The target was the ferrous iron transporter FeoA-like domain-containing protein from Planctomycetota bacterium.

Target sequence: MSPSEPSLATLALNHRGIVREVVGNGAAADRLRELGLTRGTSVELLRQAPFGGPMIFSLRGYQLCLRPTEAAKVLVGLSTSPQ

Starting minibinder sequence: PSPEEERIYKNFKHNLEVLEQFLKDAMKELEKKDKKGELSKKQVEVIRELIKKAENVLKEAKKLVKKKADKKEIRRRIRVIPHYIDIIDELLNQ

The predicted pose of the binder on its target:
Amino acid sequence: MSPSEPSLATLALNHRGIVREVVGNGAAADRLRELGLTRGTSVELLRQAPFGGPMIFSLRGYQLCLRPTEAAKVLVGLSTSPQ
Amino acid sequence: PSPEEERIYKNFKHNLEVLEQFLKDAMKELEKKDKKGELSKKQVEVIRELIKKAENVLKEAKKLVKKKADKKEIRRRIRVIPHYIDIIDELLNQ
């Protein structure tokens, strides 16, 4: 069984991920892609409430709020840029 | 307005939906903990007031998004809400 792939939900505070894909082919996944979560997009986690509250990301010069369950659908690769 | 601008207003709307659901869930959790006696009367009062303040800002931001007001003005209003949420979450969950 393969280990879980990194997603926006596992990103550490103030760390960046590069979007690889949004999992799924339904309307929810399409909405996430329409919000700018497309392959190659750099995304930084700016804020997370301590007990699984909304996650707030920076991408494309704006902020995007995701539920943790939404963030889990967005697979990422690691960024080498410090922050 | 360009397609890029339309996406920004869609993002604002999505952000407000996520923040609103959190505030609704926070109110439910507050009521649950209050009934169980897990919070003092003072704690319940403080948390309820913070939720109410965040909801008022959210309501104002929704109006600005609906009329497609200036993006910087909308962003400034939306940025206030997470500060309330951080405090609410901490007080609810210690």

All structures and effects on binding described here came from computation rather than measurement.

## Design 1: V18I

V18I left the binder with a far lower predicted affinity than the starting sequence, which served as the reference. Val18, in the binder's first helix, rested against the target's Cys65 and Arg67. Isoleucine kept both partners, but the binder's Asn11 lost contact with the target's Leu64. The site may have had little room for an extra carbon, although the contacts alone did not explain so large a loss.

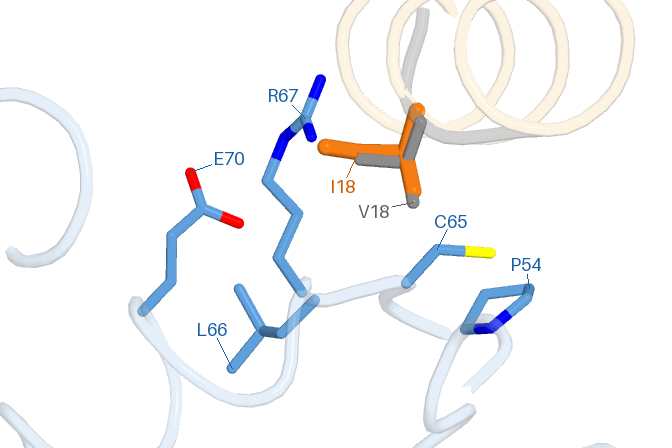
V18I is shown beside the target's Cys65 and Arg67, with the old side chain gray, the new one orange and target residues blue. Here and below, any dashes link polar atoms that lie close in one sampled model; the text counts only contacts that most of the models share.

## Design 2: N11F/N15I

The complex with the N11F/N15I variant was predicted to be much weaker than the reference complex. Both asparagines had formed hydrogen bonds from the first helix: Asn11 to the target's Tyr62 and Leu35 backbone, and Asn15 to the backbone of its Gln63 and Cys65. Neither hydrophobic replacement could supply such bonds. The variant could not be placed reliably on the target, and the effects of the two substitutions could not be separated.

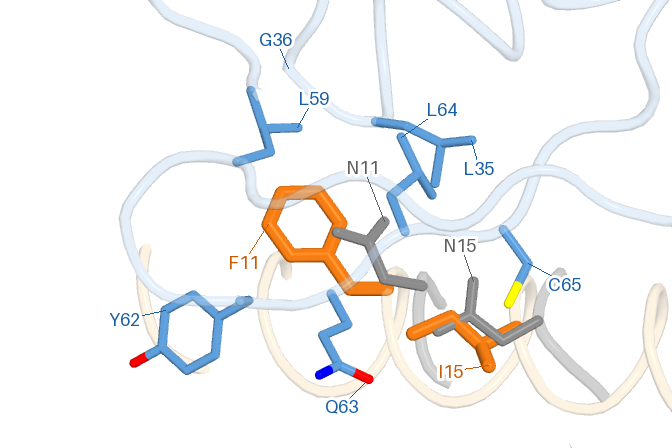
N11F/N15I is shown with the target's Leu35, Tyr62, Gln63, Leu64 and Cys65.

## Design 3: H14L/N93M

For the H14L/N93M variant, the computed strength of binding fell sharply. The binder's His14 had touched the target's Leu35 and hydrogen-bonded to its Arg31, Glu70 and Cys65 backbone, whereas leucine met only Glu34. In the binder's third helix, Met93 scarcely reached the target's Phe51, against which Asn93 had rested. The binder also shifted, and its Asn15 lost hold of the target's Cys65. Removing the polar anchor at position 14 was a plausible cause, though both ends of the interface had changed.

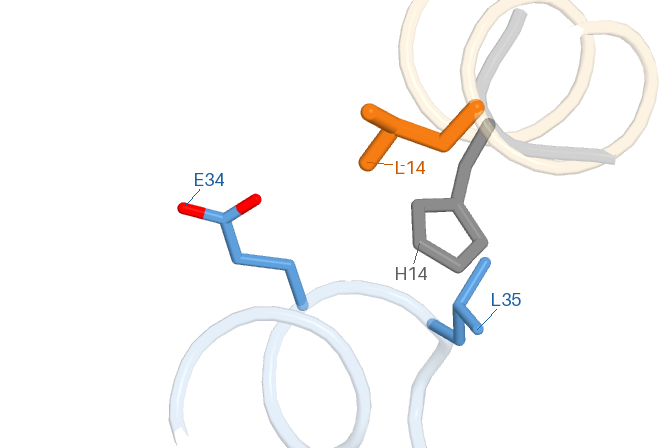
H14L is shown near the target's Glu34 and Leu35, with the old binder superimposed on the new pose.

## Design 4: N11L/E17Y

With N11L/E17Y, the binder was expected to bind about as tightly as the reference. Leu11 gave up the asparagine's hydrogen bonds but still lay against the target's Leu35, Tyr62 and Leu64, largely nonpolar surroundings suited to an aliphatic side chain. Tyr17 found no lasting partner in place of the salt bridge from Glu17 to the target's Arg31, while the binder's His83 gained a hydrogen bond to the target's Arg47. Either both substitutions were harmless or their effects cancelled.

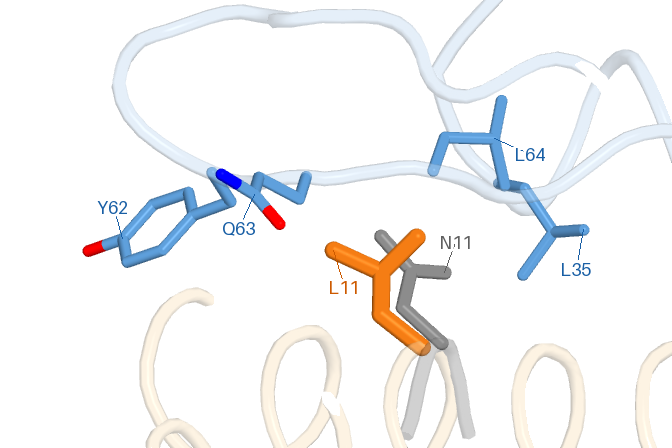
N11L is shown among the target's Leu35, Tyr62 and Leu64.

## Design 5: N93H

N93H probably made no real difference to predicted affinity. Near the binder's C-terminus, histidine lay against the target's Phe51 as asparagine had, perhaps because both offer a flat polar group to the ring. New contacts from the binder's Ile8 and Val18 to the target's Tyr62 and Pro54, respectively, brought no evident benefit.

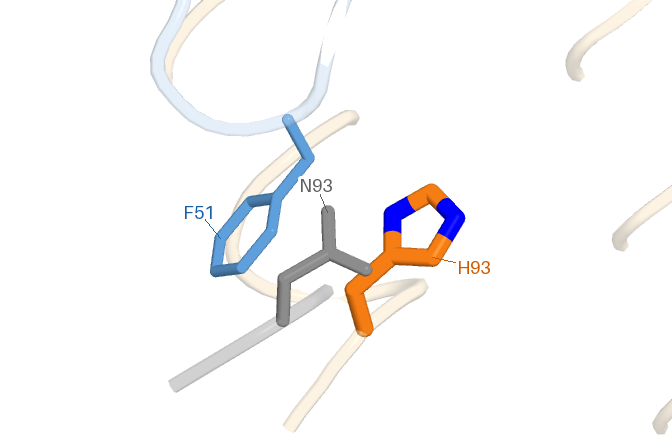
N93H is shown next to the target's Phe51.

## Design 6: H14K

In the modelled complex, the H14K variant bound less favorably than the reference. Lysine formed a salt bridge with the target's Glu70 and touched its Leu35 and Leu64, but lost the histidine's hydrogen bonds to Arg31 and the Cys65 backbone. It also brought a positive charge close to the target's Arg67. Repulsion and the missing bonds presumably outweighed the new ion pair.

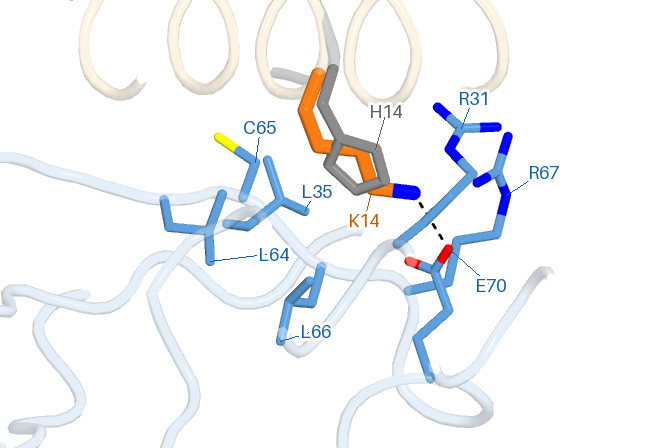
H14K is shown with the target's Arg31, Leu35, Arg67 and Glu70.

## Design 7: V18Q/D86E

V18Q/D86E produced a much weaker binder in the predictions. Gln18 stayed against the target's Cys65 and hydrogen-bonded to its Glu70, but lost the valine's contact with Arg67. In the third helix, Glu86 preserved the aspartate's salt bridge to the target's Arg47, while the binder's Pro82 came away from the target's Arg47 and Ile56. Given design 1, a longer side chain at position 18 was the likelier cause, but this pair could not establish it.

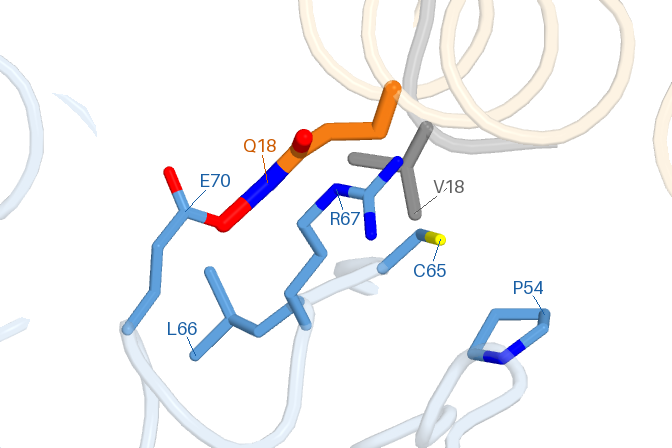
V18Q is shown with the target's Cys65, Arg67 and Glu70.

## Design 8: V18W

The target was predicted to hold the V18W variant far less tightly than the reference. No dependable bound arrangement emerged once tryptophan replaced the valine lying against the target's Cys65 and Arg67. Isoleucine, glutamine and tryptophan differ in chemistry but are all larger than valine, so limited space was the simplest interpretation.

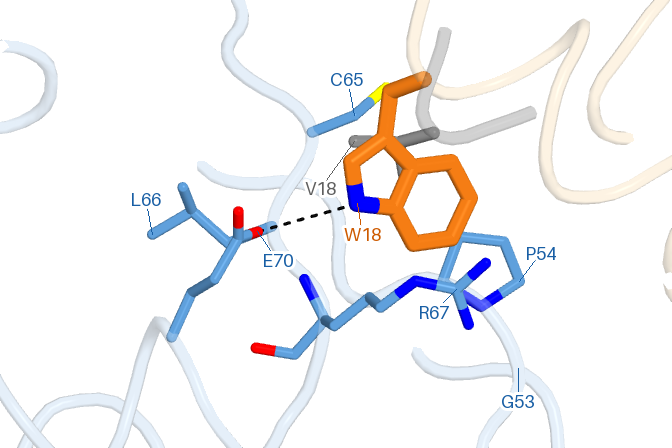
V18W is shown with the target's Pro54, Cys65 and Arg67.

## Design 9: Q21D/H83D

For the Q21D/H83D variant, the predicted strength of binding grew, and this design became the reference. The binder's Gln21, in the first helix, and His83, in the third, had only grazed the target's Arg67 and Arg47, respectively. Each aspartate formed a salt bridge with the corresponding arginine, which probably outweighed the loss of the hydrogen bond from the binder's His14 to the target's Cys65 backbone. How the gain was shared between the substitutions remained unresolved.

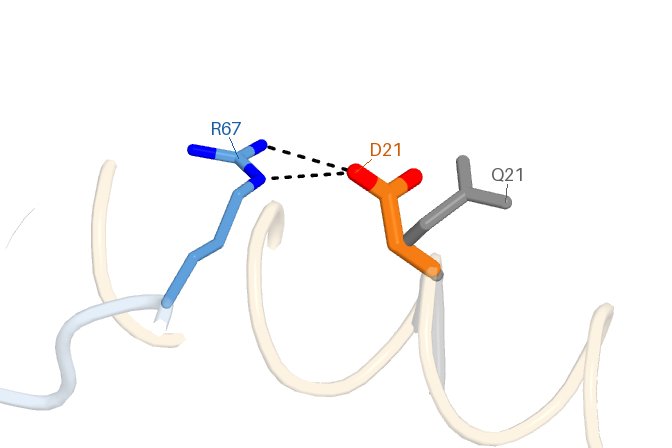
Q21D is shown beside the target's Arg67.

## Design 10: K10F/D86E

With K10F/D86E, the binder was expected to bind less tightly than the new reference. Lys10, in the first helix, had formed a salt bridge with the target's Glu34; phenylalanine instead leaned on Glu34 and Leu35, and the binder's Arg7 lost its contacts with both. Glu86 retained the bridge to the target's Arg47 and also touched its Pro50. Setting an aromatic ring beside an acidic residue in place of a complementary charge seemed the more costly change.

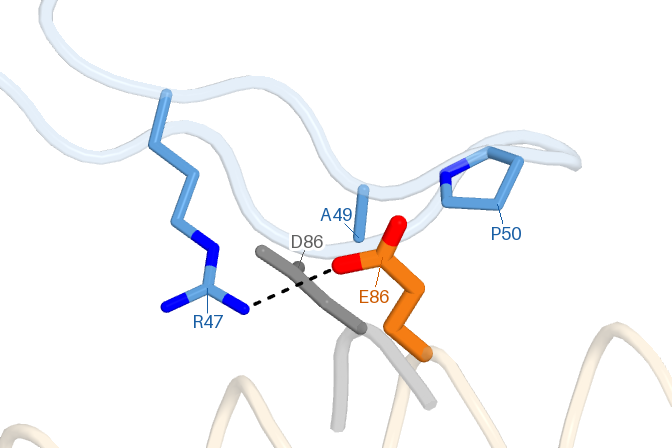
D86E is shown with the target's Arg47, Ala49 and Pro50.

## Design 11: N93K

N93K most likely brought a loss in predicted affinity. Lysine still touched the target's Phe51, while the distant contact between the binder's Ile8 and the target's Tyr62 disappeared. A long, flexible chain may have suited the ring less well than asparagine or histidine, but the contacts offered no clear explanation.

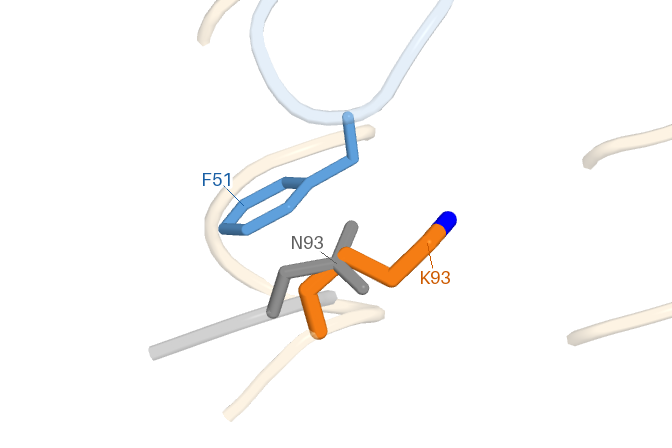
N93K is shown next to the target's Phe51.

## Design 12: D83E

When modelled with the target, the D83E variant bound less favorably than the reference. Glutamate carried the same charge as Asp83 but made only marginal contact with the target's Arg47, and the salt bridge was lost. The binder's His14 regained its bond to the target's Cys65 backbone without making up the difference. Side-chain length evidently mattered at position 83, which suggested that Asp83 had contributed to the gain in design 9.

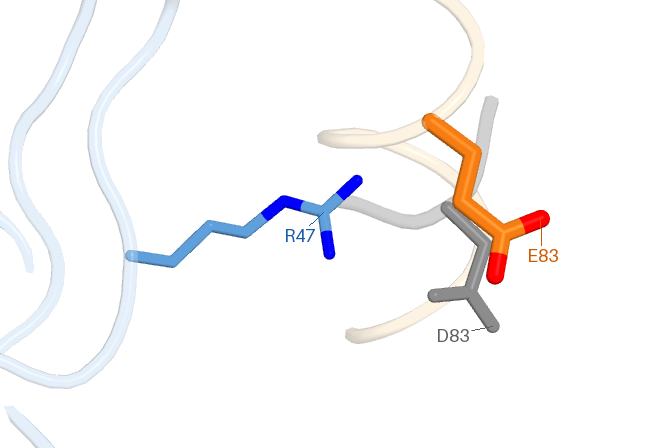
D83E is shown beside the target's Arg47.

## Design 13: H14E/D83K

H14E/D83K left the binder far weaker by prediction. In the reference, His14 touched the target's Leu35 and hydrogen-bonded to its Glu70, while Asp83 paired with its Arg47. Each substitution would set a charge against a like charge, glutamate near Glu70 and lysine near Arg47. Either could have been responsible, and no trustworthy placement of the binder was obtained in which to examine them.

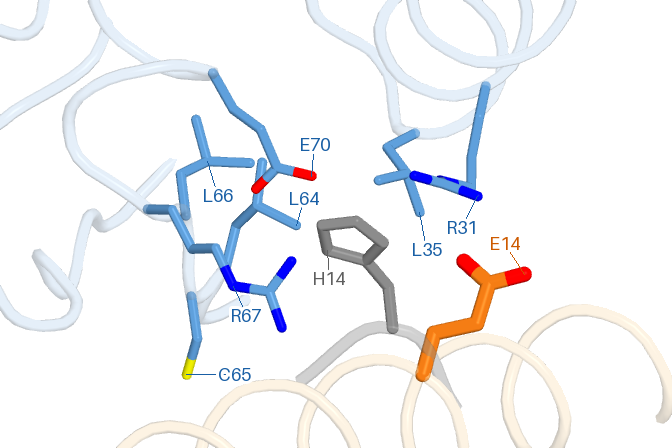
H14E is shown with the target's Arg31, Leu35, Arg67 and Glu70.

## Design 14: N15I

The complex with the N15I variant was computed to be much weaker than the reference complex. Isoleucine preserved the contacts with the target's Leu64 and Cys65 but could not hydrogen-bond to the backbone of Gln63 and Cys65. Covering the polar edge of a strand without satisfying it is generally costly, and probably was here. This substitution may therefore have been enough to account for design 2.

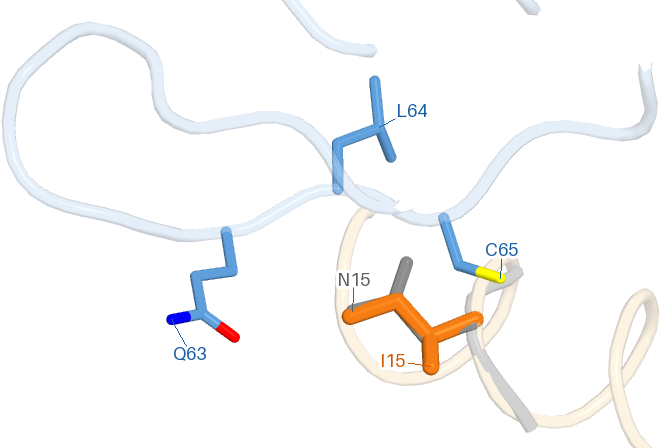
N15I is shown against the target's Gln63, Leu64 and Cys65.

## Design 15: N11I

For the N11I variant, predicted binding strengthened, and the substitution was carried into the reference alongside Q21D/H83D. Isoleucine sacrificed the hydrogen bond from Asn11 to the target's Leu35 backbone but remained nestled against Leu35, Tyr62 and Leu64. Burying an aliphatic side chain on this hydrophobic patch was apparently worth more than the bond. Leucine had made the same contacts in design 4, where E17Y may have masked a similar benefit.

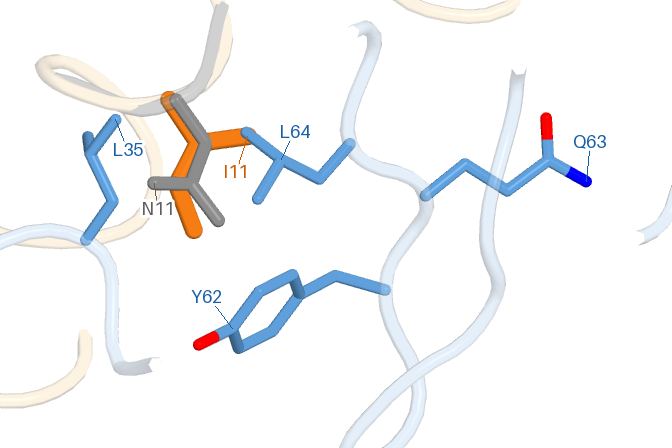
N11I is shown among the target's Leu35, Tyr62 and Leu64.

## Design 16: D86E

With D86E alone, the binder was expected to bind about as tightly as the reference, which was retained. Glutamate kept the salt bridge to the target's Arg47 and added a contact with its Ala49. Position 86 thus tolerated either acid, unlike position 83. Although the background differed, this pointed to V18Q and K10F as the main liabilities in designs 7 and 10.

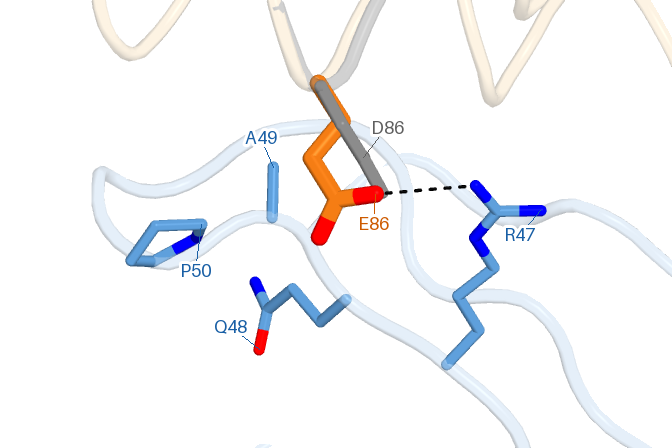
D86E is shown with the target's Arg47, Gln48, Ala49 and Pro50.

## The resulting binder and its interface

The best design overall was design 15, carrying N11I/Q21D/H83D. It was predicted to bind far better than the starting binder, and its interface was modelled with confidence.

Final sequence: PSPEEERIYKIFKHNLEVLEDFLKDAMKELEKKDKKGELSKKQVEVIRELIKKAENVLKEAKKLVKKKADKKEIRRRIRVIPDYIDIIDELLNQ

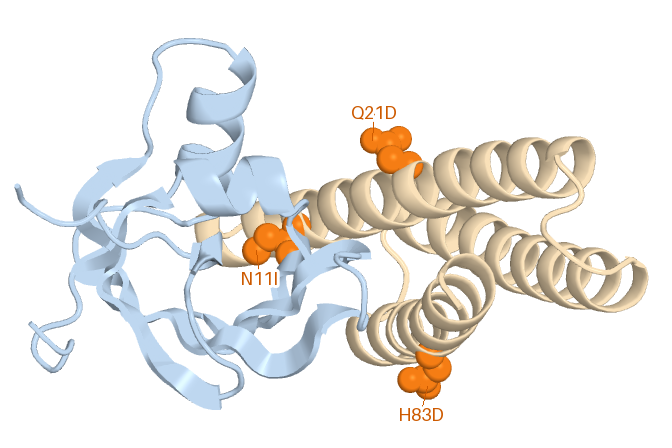
The whole final complex is shown with the target pale blue, the binder pale orange and the side chains that differ from the start as orange spheres.

In the binder's first helix, the predictions favored an aliphatic residue at position 11 against the target's Leu35, Tyr62 and Leu64, and asparagine at 15 to hydrogen-bond to the target's strand backbone. They preferred histidine at 14, bonded to the target's Glu70, and a side chain no larger than valine at 18. The binder's Leu19, Phe22, Pro82 and Ile85 provided nonpolar contacts around the target's Pro54 and Ile56, but were never varied.

Around these positions, the predictions favored complementary charges: aspartate at 83 and either acid at 86 for the target's Arg47 and, less certainly, aspartate at 21 for its Arg67 and lysine at 10 for its Glu34. Asparagine and histidine served equally at 93, beside the target's Phe51. The changes to avoid were added bulk at 18, loss of hydrogen bonding at 15, a longer acid at 83, lysine at 14 or 93, and any charge brought close to a like charge on the target.